Mutations in a minibinder against homocysteine S-methyltransferase

The target was a bacterial homocysteine S-methyltransferase.

Target sequence: MDFTRTFKASKLIFTEGAVVERLRREYKVQLDQHIVHSGLVYDQQGKLILRGIYKQYIDIVRKSNIPMMIFTPTRRSNPEQIAQAGLIGTDVNGDCARLLMDIRSEYGEYSKRIFIGGLMGCKGDAYNAEEALSSEEALSFHQEQANALADAGVDFLCGTTLPAMTEAIGLAQAMARTGKPYILSFVIRANGTLLDGNSLHKTISKIDEITSPQPLFYMTNCIHPSILLKAIGNHENFTNAVKQRLKGIQANTSSKSPEELDGVAQLISEDVVTLINEMGELHNHHQIKVLGGCCGTDERHIQGLVKLLTTD

Starting minibinder sequence: MDEAAFDAYQDELVREFGLTPEQEAQFRRYAARFLARSRSPRYGPDYDYLRKTLRRAARFTADFLR

Predicted structure:
């Protein structure tokens, strides 16, 4: 099935939850210093653990028959990091994509509803916007990884955890050149800006103006849904462009730190009701149709999303 | 929106879905956040939407273990 057509026709799409963060939190695996969990495709036990996490999410979403997005474990697998990992000449991005294709092939008719995104991130620290590449540097730097993922046959490309507009532009241009549909996902503050200070509205509008083809849609990730609710409530982002172009979230659980002002010293179980229902508000009231998890999430959060959004 | 009316409706939902004290605390925490946002221009005074959202949250809380 064509991902672009499925996205446009669907009212609801689920994504996976956390992958790399669960590997660190829940399993005794060595993650490569440079390519992180991409390296697990070359370790027999690590590969089985990685497969298990993906299958856990797919098994949950499969019960709903709703389309699902899963992402290659390649956020850090640019040529520089591959070389530093000692893997020059190895098709790390392609091997990660093939792992997910092998997993998808196990799901019979449901495999037609599983879409594989080639995942990319910014070059530097996603939480330091001063490290962001210029648009020209980003286009040059990211083109090779975008090509490798596209050549491996992923259904779409995704730039994730993007803190700054300039690097997002160059990354978008690299992805557009591949001919694959592509999406961009930002980390944002509650005040409605990326970490570089540009509003979500400005960033989306600028990228849509200067890219051809445009991103299929935009997302946010690694933020709590309450952050996104506040961000899109800001008058600068309360626009038709944001409403029409922002279509997804992969939520963090991080806003439930032990010392939140509302007096909730919440354990994960106490916060799941608020998290899932605020995701439901984004879906039901703000036209967000791609929903899944980021840091702190696991299969319980994906199960909660499926239950809330597919039960009347 | 009359806050007393929505407090009473929350009480009805807690009874209807048989929420335990722990479930009730989680539900009311969400409800408070939702109702505070509902004073914004974007939510407006759509009474049916507010009640449906609270009911969905209560049902989810009852059905979702933990």
């Amino acid at each position: 099935m064509d991902f672009t057509r499925t996205f446009k026709a669907s009212k609801l799409i689920f994504t996976e939850g956390a992958v790399v963060e669960r590997l660190r939190r829940e399993y005794k695996v060595q993650l490569d210093q440079h390519i992180v969990h991409s390296g697990l495709v070359y370790d027999q036990q690590g590969k089985l653990i990685l497969r298990g996490i993906y299958k856990q999410y797919i098994d949950i979403v499969r019960k709903s028959n709703i389309p699902m997005m899963i992402f290659t474990p390649t956020r850090r697998s640019n040529p520089e990091q591959i070389a530093q990992a000692g893997l020059i000449g190895t098709d790390v991005n392609g091997d990660c994509a093939r792992l997910l294709m092998d997993i998808r092939s196990e799901y019979g008719e449901y495999s037609k509803r599983i879409f594989i995104g080639g995942l990319m991130g910014c070059k530097g620290d996603a939480y330091n916007a001063e490290e962001a590449l210029s648009s020209e540097e980003a286009l040059s730097f990211h083109q090779e990884q975008a090509n490798a993922l596209a050549d491996a046959g992923v259904d779409f490309l995704c730039g994730t955890t993007l803190p700054a507009m300039t690097e997002a532009i160059g990354l978008a241009q690299a992805m557009a050149r591949t001919g694959k549909p592509y999406i961009l996902s930002f980390v944002i503050r509650a005040n409605g800006t990326l970490l570089d200070g540009n509003s979500l509205h400005k960033t989306i509008s600028k990228i849509d103006e200067i890219t051809s083809p445009q991103p299929l849609f935009y997302m946010t990730n690694c933020i709590h849904p309450s952050i996104l609710l506040k961000a899109i409530g800001n008058h600068e982002n309360f626009t038709n462009a944001v409403k029409q172009r922002l279509k997804g979230i992969q939520a963090n659980t991080s806003s439930k730190s032990p010392e939140e002002l509302d007096g909730v010293a919440q354990l994960i179980s106490e916060d799941v009701v608020t998290l899932i229902n605020e995701m439901g508000e984004l879906h039901n009231h703000h036209q967000i149709k791609v929903l899944g998890g980021c840091c702190g999430t696991d299969e319980r959060h994906i199960q909660g999303l499926v239950k809330l959004l597919t039960t009347d | 929106m009359d806050e007393a009316a929505f407090d009473a409706y929350q009480d009805e939902l807690v009874r209807e879905f048989g929420l335990t004290p722990e479930q009730e605390a989680q539900f009311r925490r969400y409800a408070a956040r939702f109702l505070a946002r509902s004073r914004s221009p974007r939510y407006g005074p759509d009474y049916d939407y507010l009640r449906k959202t609270l009911r969905r949250a209560a049902r989810f809380t009852a059905d979702f273990l933990r």

All structures and binding effects described here came from computation rather than measurement.

The first round put glutamate in place of Asp63, a residue in the binder's third helix that had no lasting contact with the target. The mutant came out ahead in the prediction and became the running best. Glu63 lay against the target's Lys307 and formed a salt bridge with it. Both acids carry the same charge, so the likely difference was reach, glutamate being longer by a methylene group.

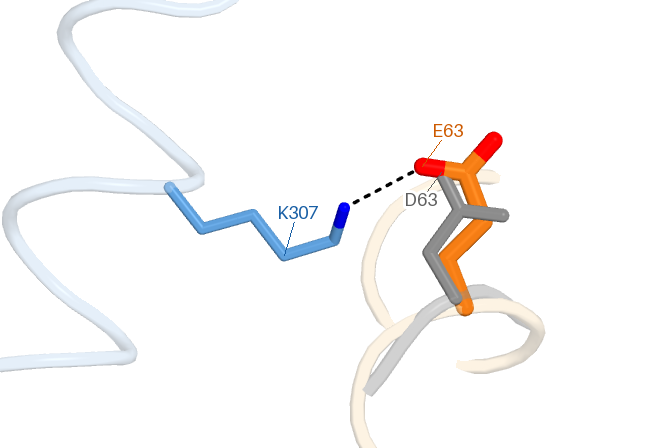
Glutamate in place of Asp63 beside the target's Lys307, with the old side chain in gray, the new one in orange and the target in blue. In every panel, a dashed line is a polar contact in that particular model; the text counts only contacts that most of the models share.

Round two placed tyrosine at Arg56 and leucine at Glu63, both in the binder's third helix. The arginine had rested on the target's Leu308, and the glutamate had paired with its Lys307. Predicted affinity was far lower than for the running best, and neither mutation was kept. Tyr56 met the target's Asn284 instead, while Leu63 only grazed its Thr311. Losing the salt bridge and the leucine contact probably mattered, though their shares could not be separated.

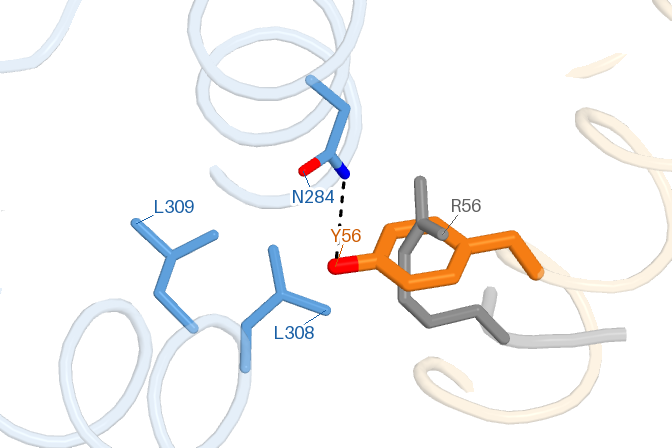
Tyrosine in place of Arg56, with the target's Asn284, Leu308 and Leu309.

In round three, lysine replaced Arg37 in the binder's second helix and glutamate replaced Arg56. Arg37 had touched the target's Leu229 and formed salt bridges with its Glu278 and Glu281, and Arg56 had touched its Leu308. A large predicted loss followed, leaving the running best as it was. Lys37 kept the salt bridges but not the close packing, and Glu56 found no stable partner. Charge alone may have been insufficient at position 37, but the charge reversal at 56 could also have caused the loss.

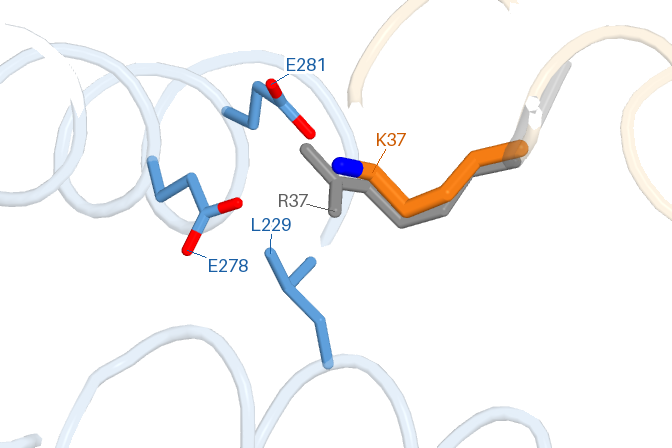
Lysine in place of Arg37, with the target's Leu229, Glu278 and Glu281.

Round four tried arginine in place of Tyr43, a binder loop residue that leaned on the target's His285. Predicted affinity was essentially unchanged, and the tyrosine stayed. Arg43 made a hydrogen bond to the same histidine, which suggested that a polar contact could make up for the packing of the ring.

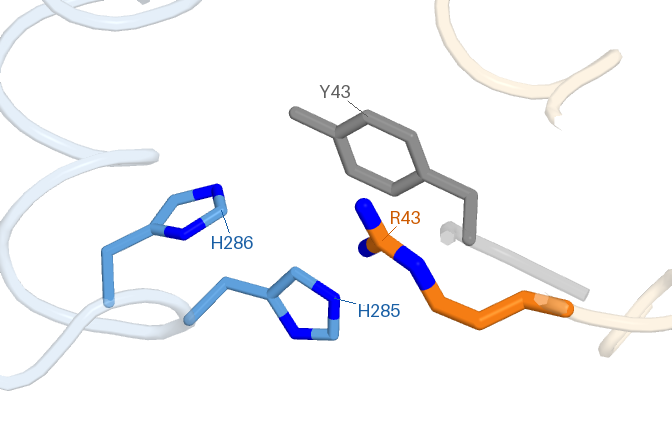
Arginine in place of Tyr43 near the target's His285 and His286, with the old binder laid onto the new pose.

Round five combined aspartate in place of Thr61 with tyrosine in place of Glu63. These third-helix residues had contacted the target's Val273 and Lys307, respectively. The pair came out far behind the running best in the prediction and was dropped. Asp61 hardly reached the valine, Tyr63 held no steady contact, and the binder's Tyr30 and Arg33 lost their packing against the target's Thr274. A carboxylate is a poor neighbor for a nonpolar valine, and tyrosine cannot form the lost salt bridge, so either mutation may have been costly.

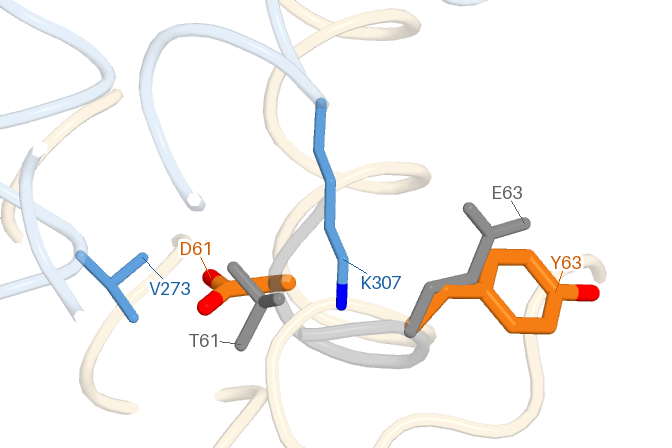
Aspartate in place of Thr61 and tyrosine in place of Glu63, with the target's Val273 and Lys307.

Round six altered the binder's second helix, with glutamine in place of Arg33 and tyrosine in place of Phe34. The arginine had lain against the target's Thr274 and paired with its Glu278, while the phenylalanine had touched its Glu281. The result was a predicted loss, and the running best stood. Gln33 only brushed the arginine's partners, whereas Tyr34 kept the glutamate contact and added a hydrogen bond to the target's His285. The added bond apparently did not offset the missing salt bridge and the packing lost by the binder's nearby Tyr30 and Arg37.

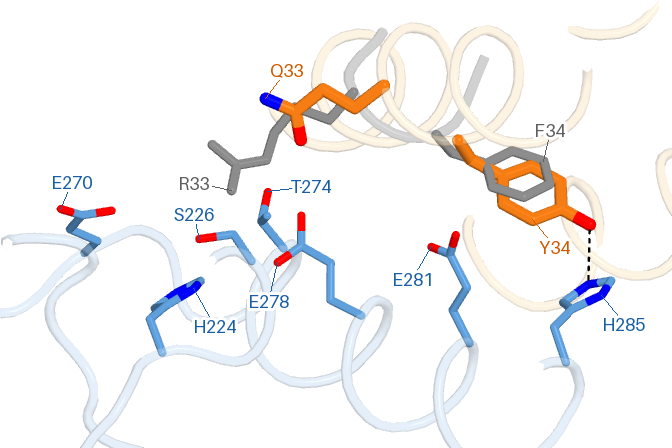
Glutamine in place of Arg33 and tyrosine in place of Phe34, with target residues including Thr274, Glu278, Glu281 and His285.

In round seven, leucine took the place of Phe34, and tryptophan that of Tyr49 in the binder's third helix. The old rings had rested against the target's Glu281 and His285, respectively. Predicted affinity was higher, and both mutations joined Glu63 in the running best. Leu34 made only a glancing contact with the glutamate, but Trp49 spanned the target's Asn284 and His285, and the backbone of the binder's Tyr43 gained a hydrogen bond to that histidine. The broader ring may have covered this patch better, or the smaller leucine may have let the loop settle. Neither mutation was tried alone.

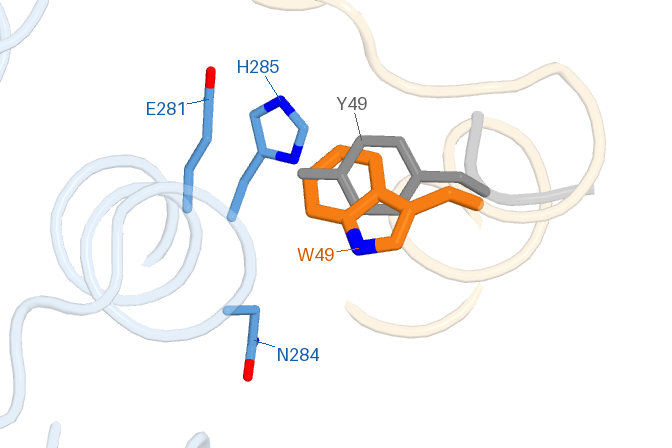
Tryptophan in place of Tyr49, with the target's Glu281, Asn284 and His285.

Round eight introduced glutamate in place of Arg29 and glutamine in place of Arg33, both in the binder's second helix. Arg29 had formed a salt bridge with the target's Asp271. Arg33 had formed another with the target's Glu278, besides hydrogen bonding to its Ser226 and touching its Thr274. The prediction put this design far behind the running best, and it was set aside. Neither new residue maintained a contact. The likely cause was the removal of positive charge, and the addition of negative charge, opposite an acidic surface.

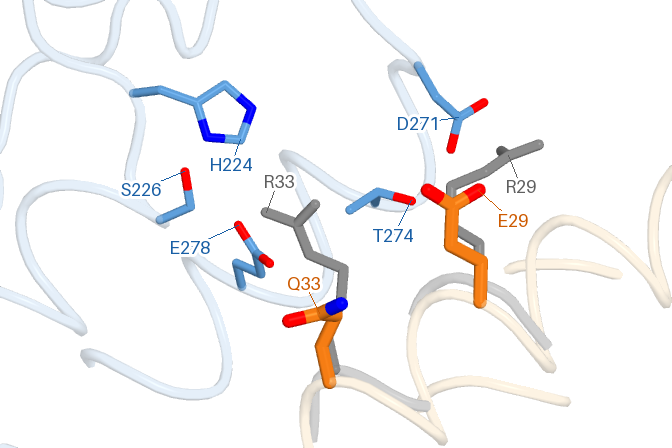
Glutamate in place of Arg29 and glutamine in place of Arg33, with target residues including Ser226, Asp271, Thr274 and Glu278.

Round nine put histidine in place of Gln26 in the binder's second helix and glutamine in place of Arg42 in its loop. Gln26 had contacted the target's Asp271 and Val273, and Arg42 its His235 and Phe238. The design drew level in the prediction and was not adopted. His26 kept the old contacts and added a hydrogen bond to the aspartate, while Gln42 held on to the phenylalanine only, and the binder's Tyr43 lost its backbone hydrogen bond. Small effects may have cancelled, or neither position contributed much.

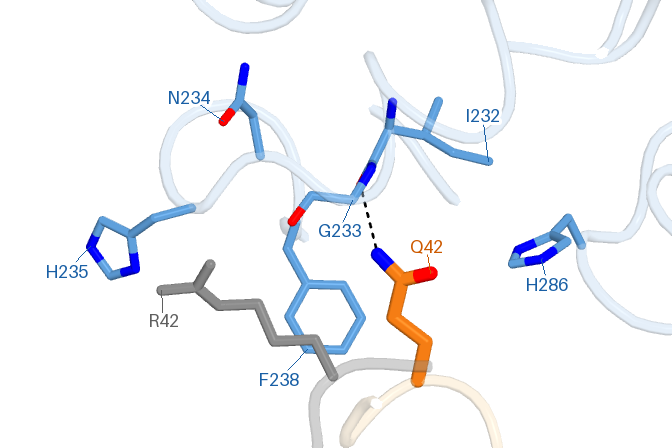
Glutamine in place of Arg42, with target residues including His235, Phe238 and His286.

The mutation in round ten was tryptophan in place of the binder's Leu34, which had only skimmed the target's Glu281. Predicted affinity was much lower, so the running best kept its leucine. Trp34 pressed against the target's Glu281 and His285, but the hydrogen bond between that histidine and the backbone of the binder's Tyr43 disappeared. Since the same bond had been lost in round nine with no net predicted penalty, it was probably not the whole explanation. The bulky ring may have crowded a patch already occupied by the binder's Tyr43 and Trp49.

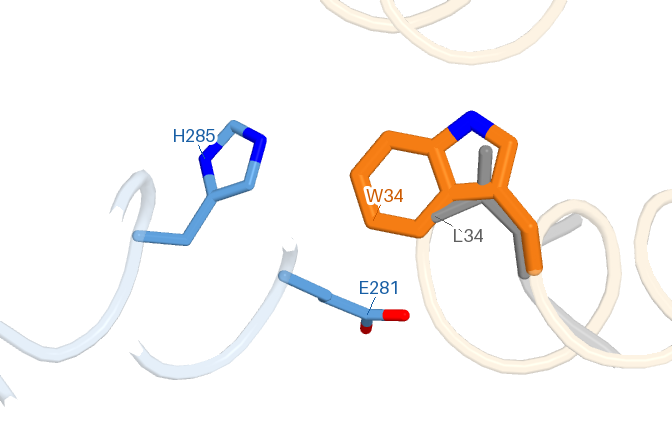
Tryptophan in place of Leu34, with the target's Glu281 and His285.

Round eleven set serine in place of the binder's Tyr43 and glutamate in place of Phe64 in its third helix. The tyrosine had engaged the target's Glu281, His285 and His286, and the phenylalanine had nestled among its Val272, Arg300, Gly304 and Lys307. The predicted loss was large, and both mutations were discarded. Ser43 had no stable contact, and Glu64 scarcely met the lysine. Serine was presumably too short to do what tyrosine or arginine had done, while a charged glutamate was ill suited to replace a ring's nonpolar packing.

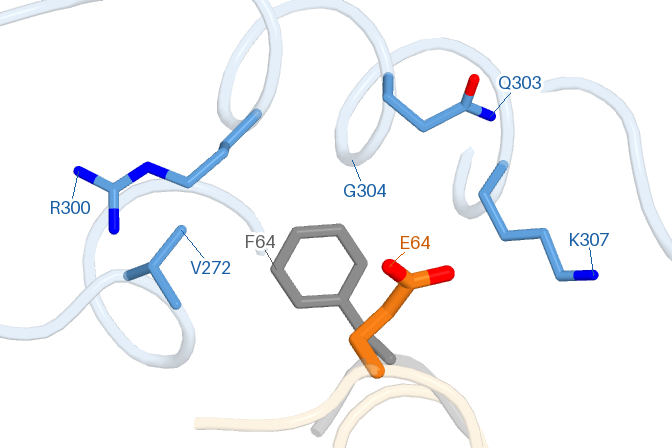
Glutamate in place of Phe64, with the target's Val272, Arg300, Gln303, Gly304 and Lys307.

Round twelve tested glutamine in place of the binder's Arg37, which had lain against the target's Leu229 and bridged its Glu278 and Glu281. This design fell far behind the running best in the prediction and went no further. Gln37 made only faint contacts and no salt bridges, and even the distant pairing of the binder's Glu63 with the target's Lys307 was lost. As a lone mutation, it tied the loss to position 37, where a long, positively charged side chain seemed to anchor the binder.

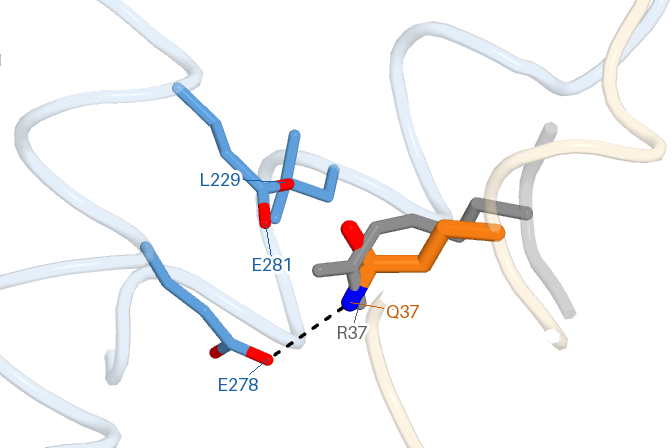
Glutamine in place of Arg37, with the target's Leu229, Glu278 and Glu281.

In round thirteen, lysine replaced Arg56 and histidine replaced Arg59 in the binder's third helix. Arg56 had touched the target's Leu308 and, in this running best, paired with its Asp312, which Arg59 just reached. Predicted affinity hardly moved, and the arginines were retained. Lys56 stayed against the leucine and hydrogen bonded to its backbone, while His59 had no lasting contact. Unlike tyrosine or glutamate, lysine apparently preserved what position 56 supplied, a flexible nonpolar stem with a positive tip.

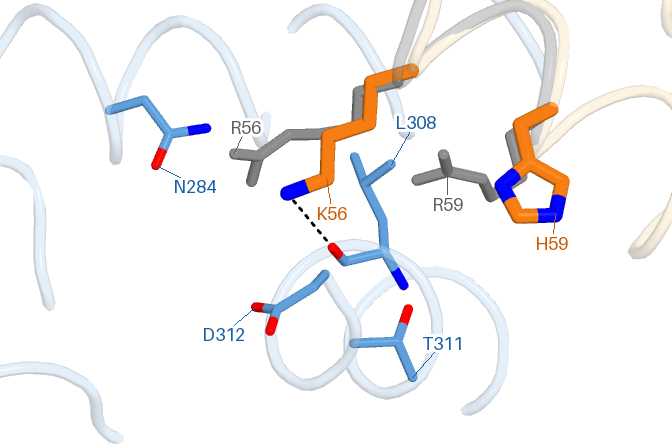
Lysine in place of Arg56 and histidine in place of Arg59, with the target's Asn284, Leu308, Thr311 and Asp312.

Round fourteen brought alanine in place of Pro45 in the binder's loop and threonine in place of Leu50 in its third helix. The proline had rested on the target's His285, and the leucine had made no steady contact. There was a predicted gain, and this design became the running best. Ala45 only brushed the histidine and Thr50 did not engage the target, so the contacts did not explain the result. A change in the loop's flexibility or the binder's own packing was possible.

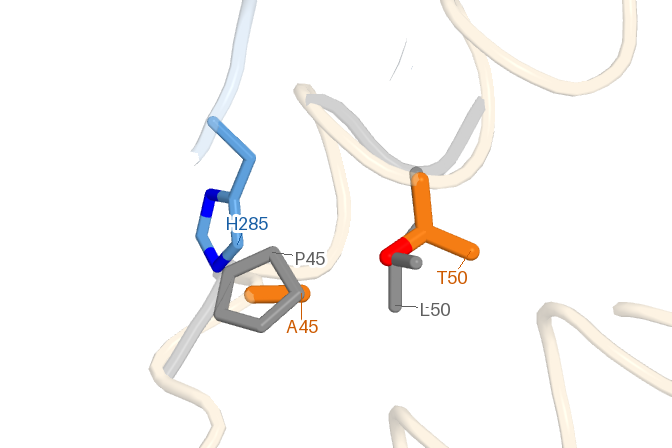
Alanine in place of Pro45 and threonine in place of Leu50, with the target's His285.

Round fifteen tried arginine in place of Ala25, a residue of the binder's second helix with no regular partner on the target. The prediction showed no real difference from the running best, which kept the alanine. Arg25 found no partner either, suggesting that extra positive charge was of little use without an acid within reach.

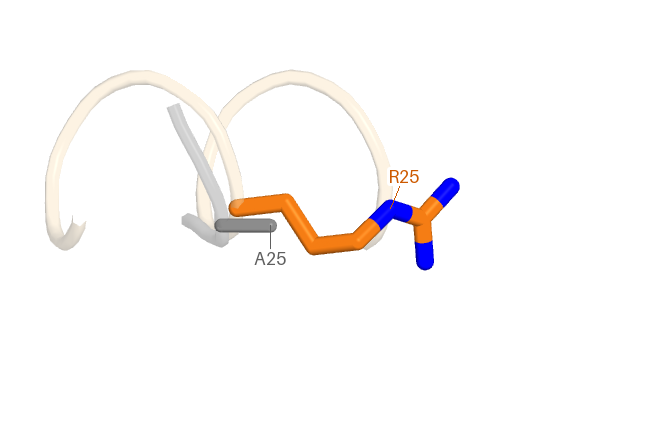
Arginine in place of Ala25, with no target residue close enough to be drawn.

Round sixteen put isoleucine in place of Gln10 in the binder's first helix and alanine in place of Gln26. Gln10 had made no stable contact, while Gln26 had touched the target's Asp271 and Val273. Predicted affinity remained about the same, and neither mutation was carried forward. Ile10 stayed out of the interface, and Ala26 still met the valine. With histidine also tolerated there, position 26 appeared to be undemanding.

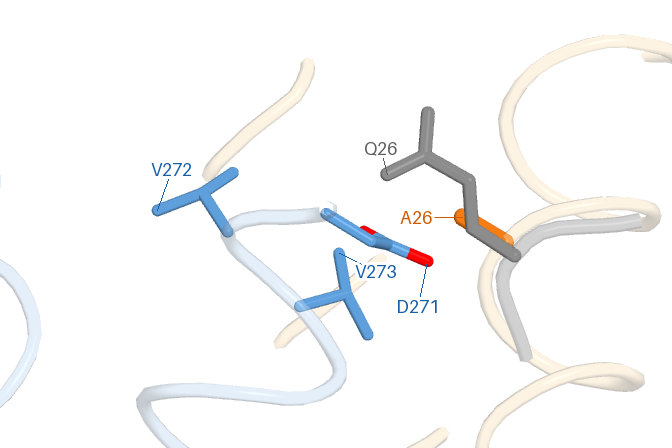
Alanine in place of Gln26, with the target's Asp271, Val272 and Val273.

The best design overall was that of round fourteen, carrying Leu34, Ala45, Trp49, Thr50 and Glu63. It came out far ahead of the starting minibinder in the prediction, and its interface was modelled with confidence.

Final sequence: MDEAAFDAYQDELVREFGLTPEQEAQFRRYAARLLARSRSPRYGADYDWTRKTLRRAARFTAEFLR

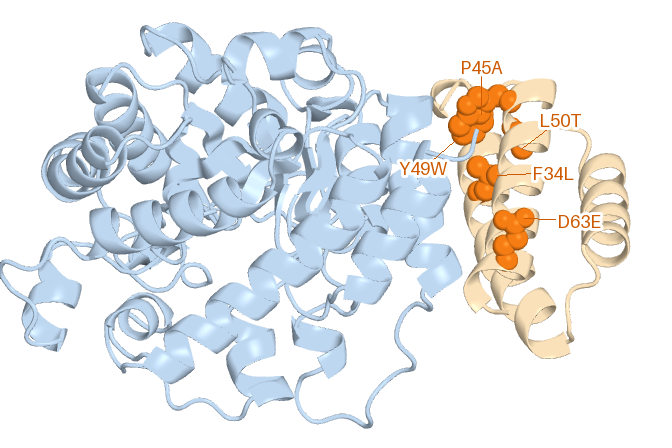
The whole final complex, with the target in pale blue, the binder in pale orange and the side chains that differ from the start as orange spheres.

The predictions favored a binder whose second helix set arginines against the target's acids: Arg29 facing Asp271, Arg33 facing Glu278, and Arg37 facing Glu278 and Glu281. The evidence was clearest for Arg37, the only one of these mutated alone. Around the target's His285, they favored tryptophan at binder position 49 together with leucine at 34, and a side chain at 43 long enough to reach the histidine. Alanine at 45 and threonine at 50 were favored as a pair, for reasons that remained unclear.

Along the binder's third helix, the favored pattern was arginine or lysine at 56 against the target's Leu308, threonine at 61 against its Val273, glutamate at 63 reaching its Lys307, and phenylalanine at 64 over its Val272 and Gly304. The binder's Tyr30 and Phe60 also lay in the interface but were never varied. The predictions argued against neutralizing or reversing the charges that faced the target's acids, against tryptophan at binder position 34, and, on the evidence of paired mutations only, against acids at 56, 61 or 64.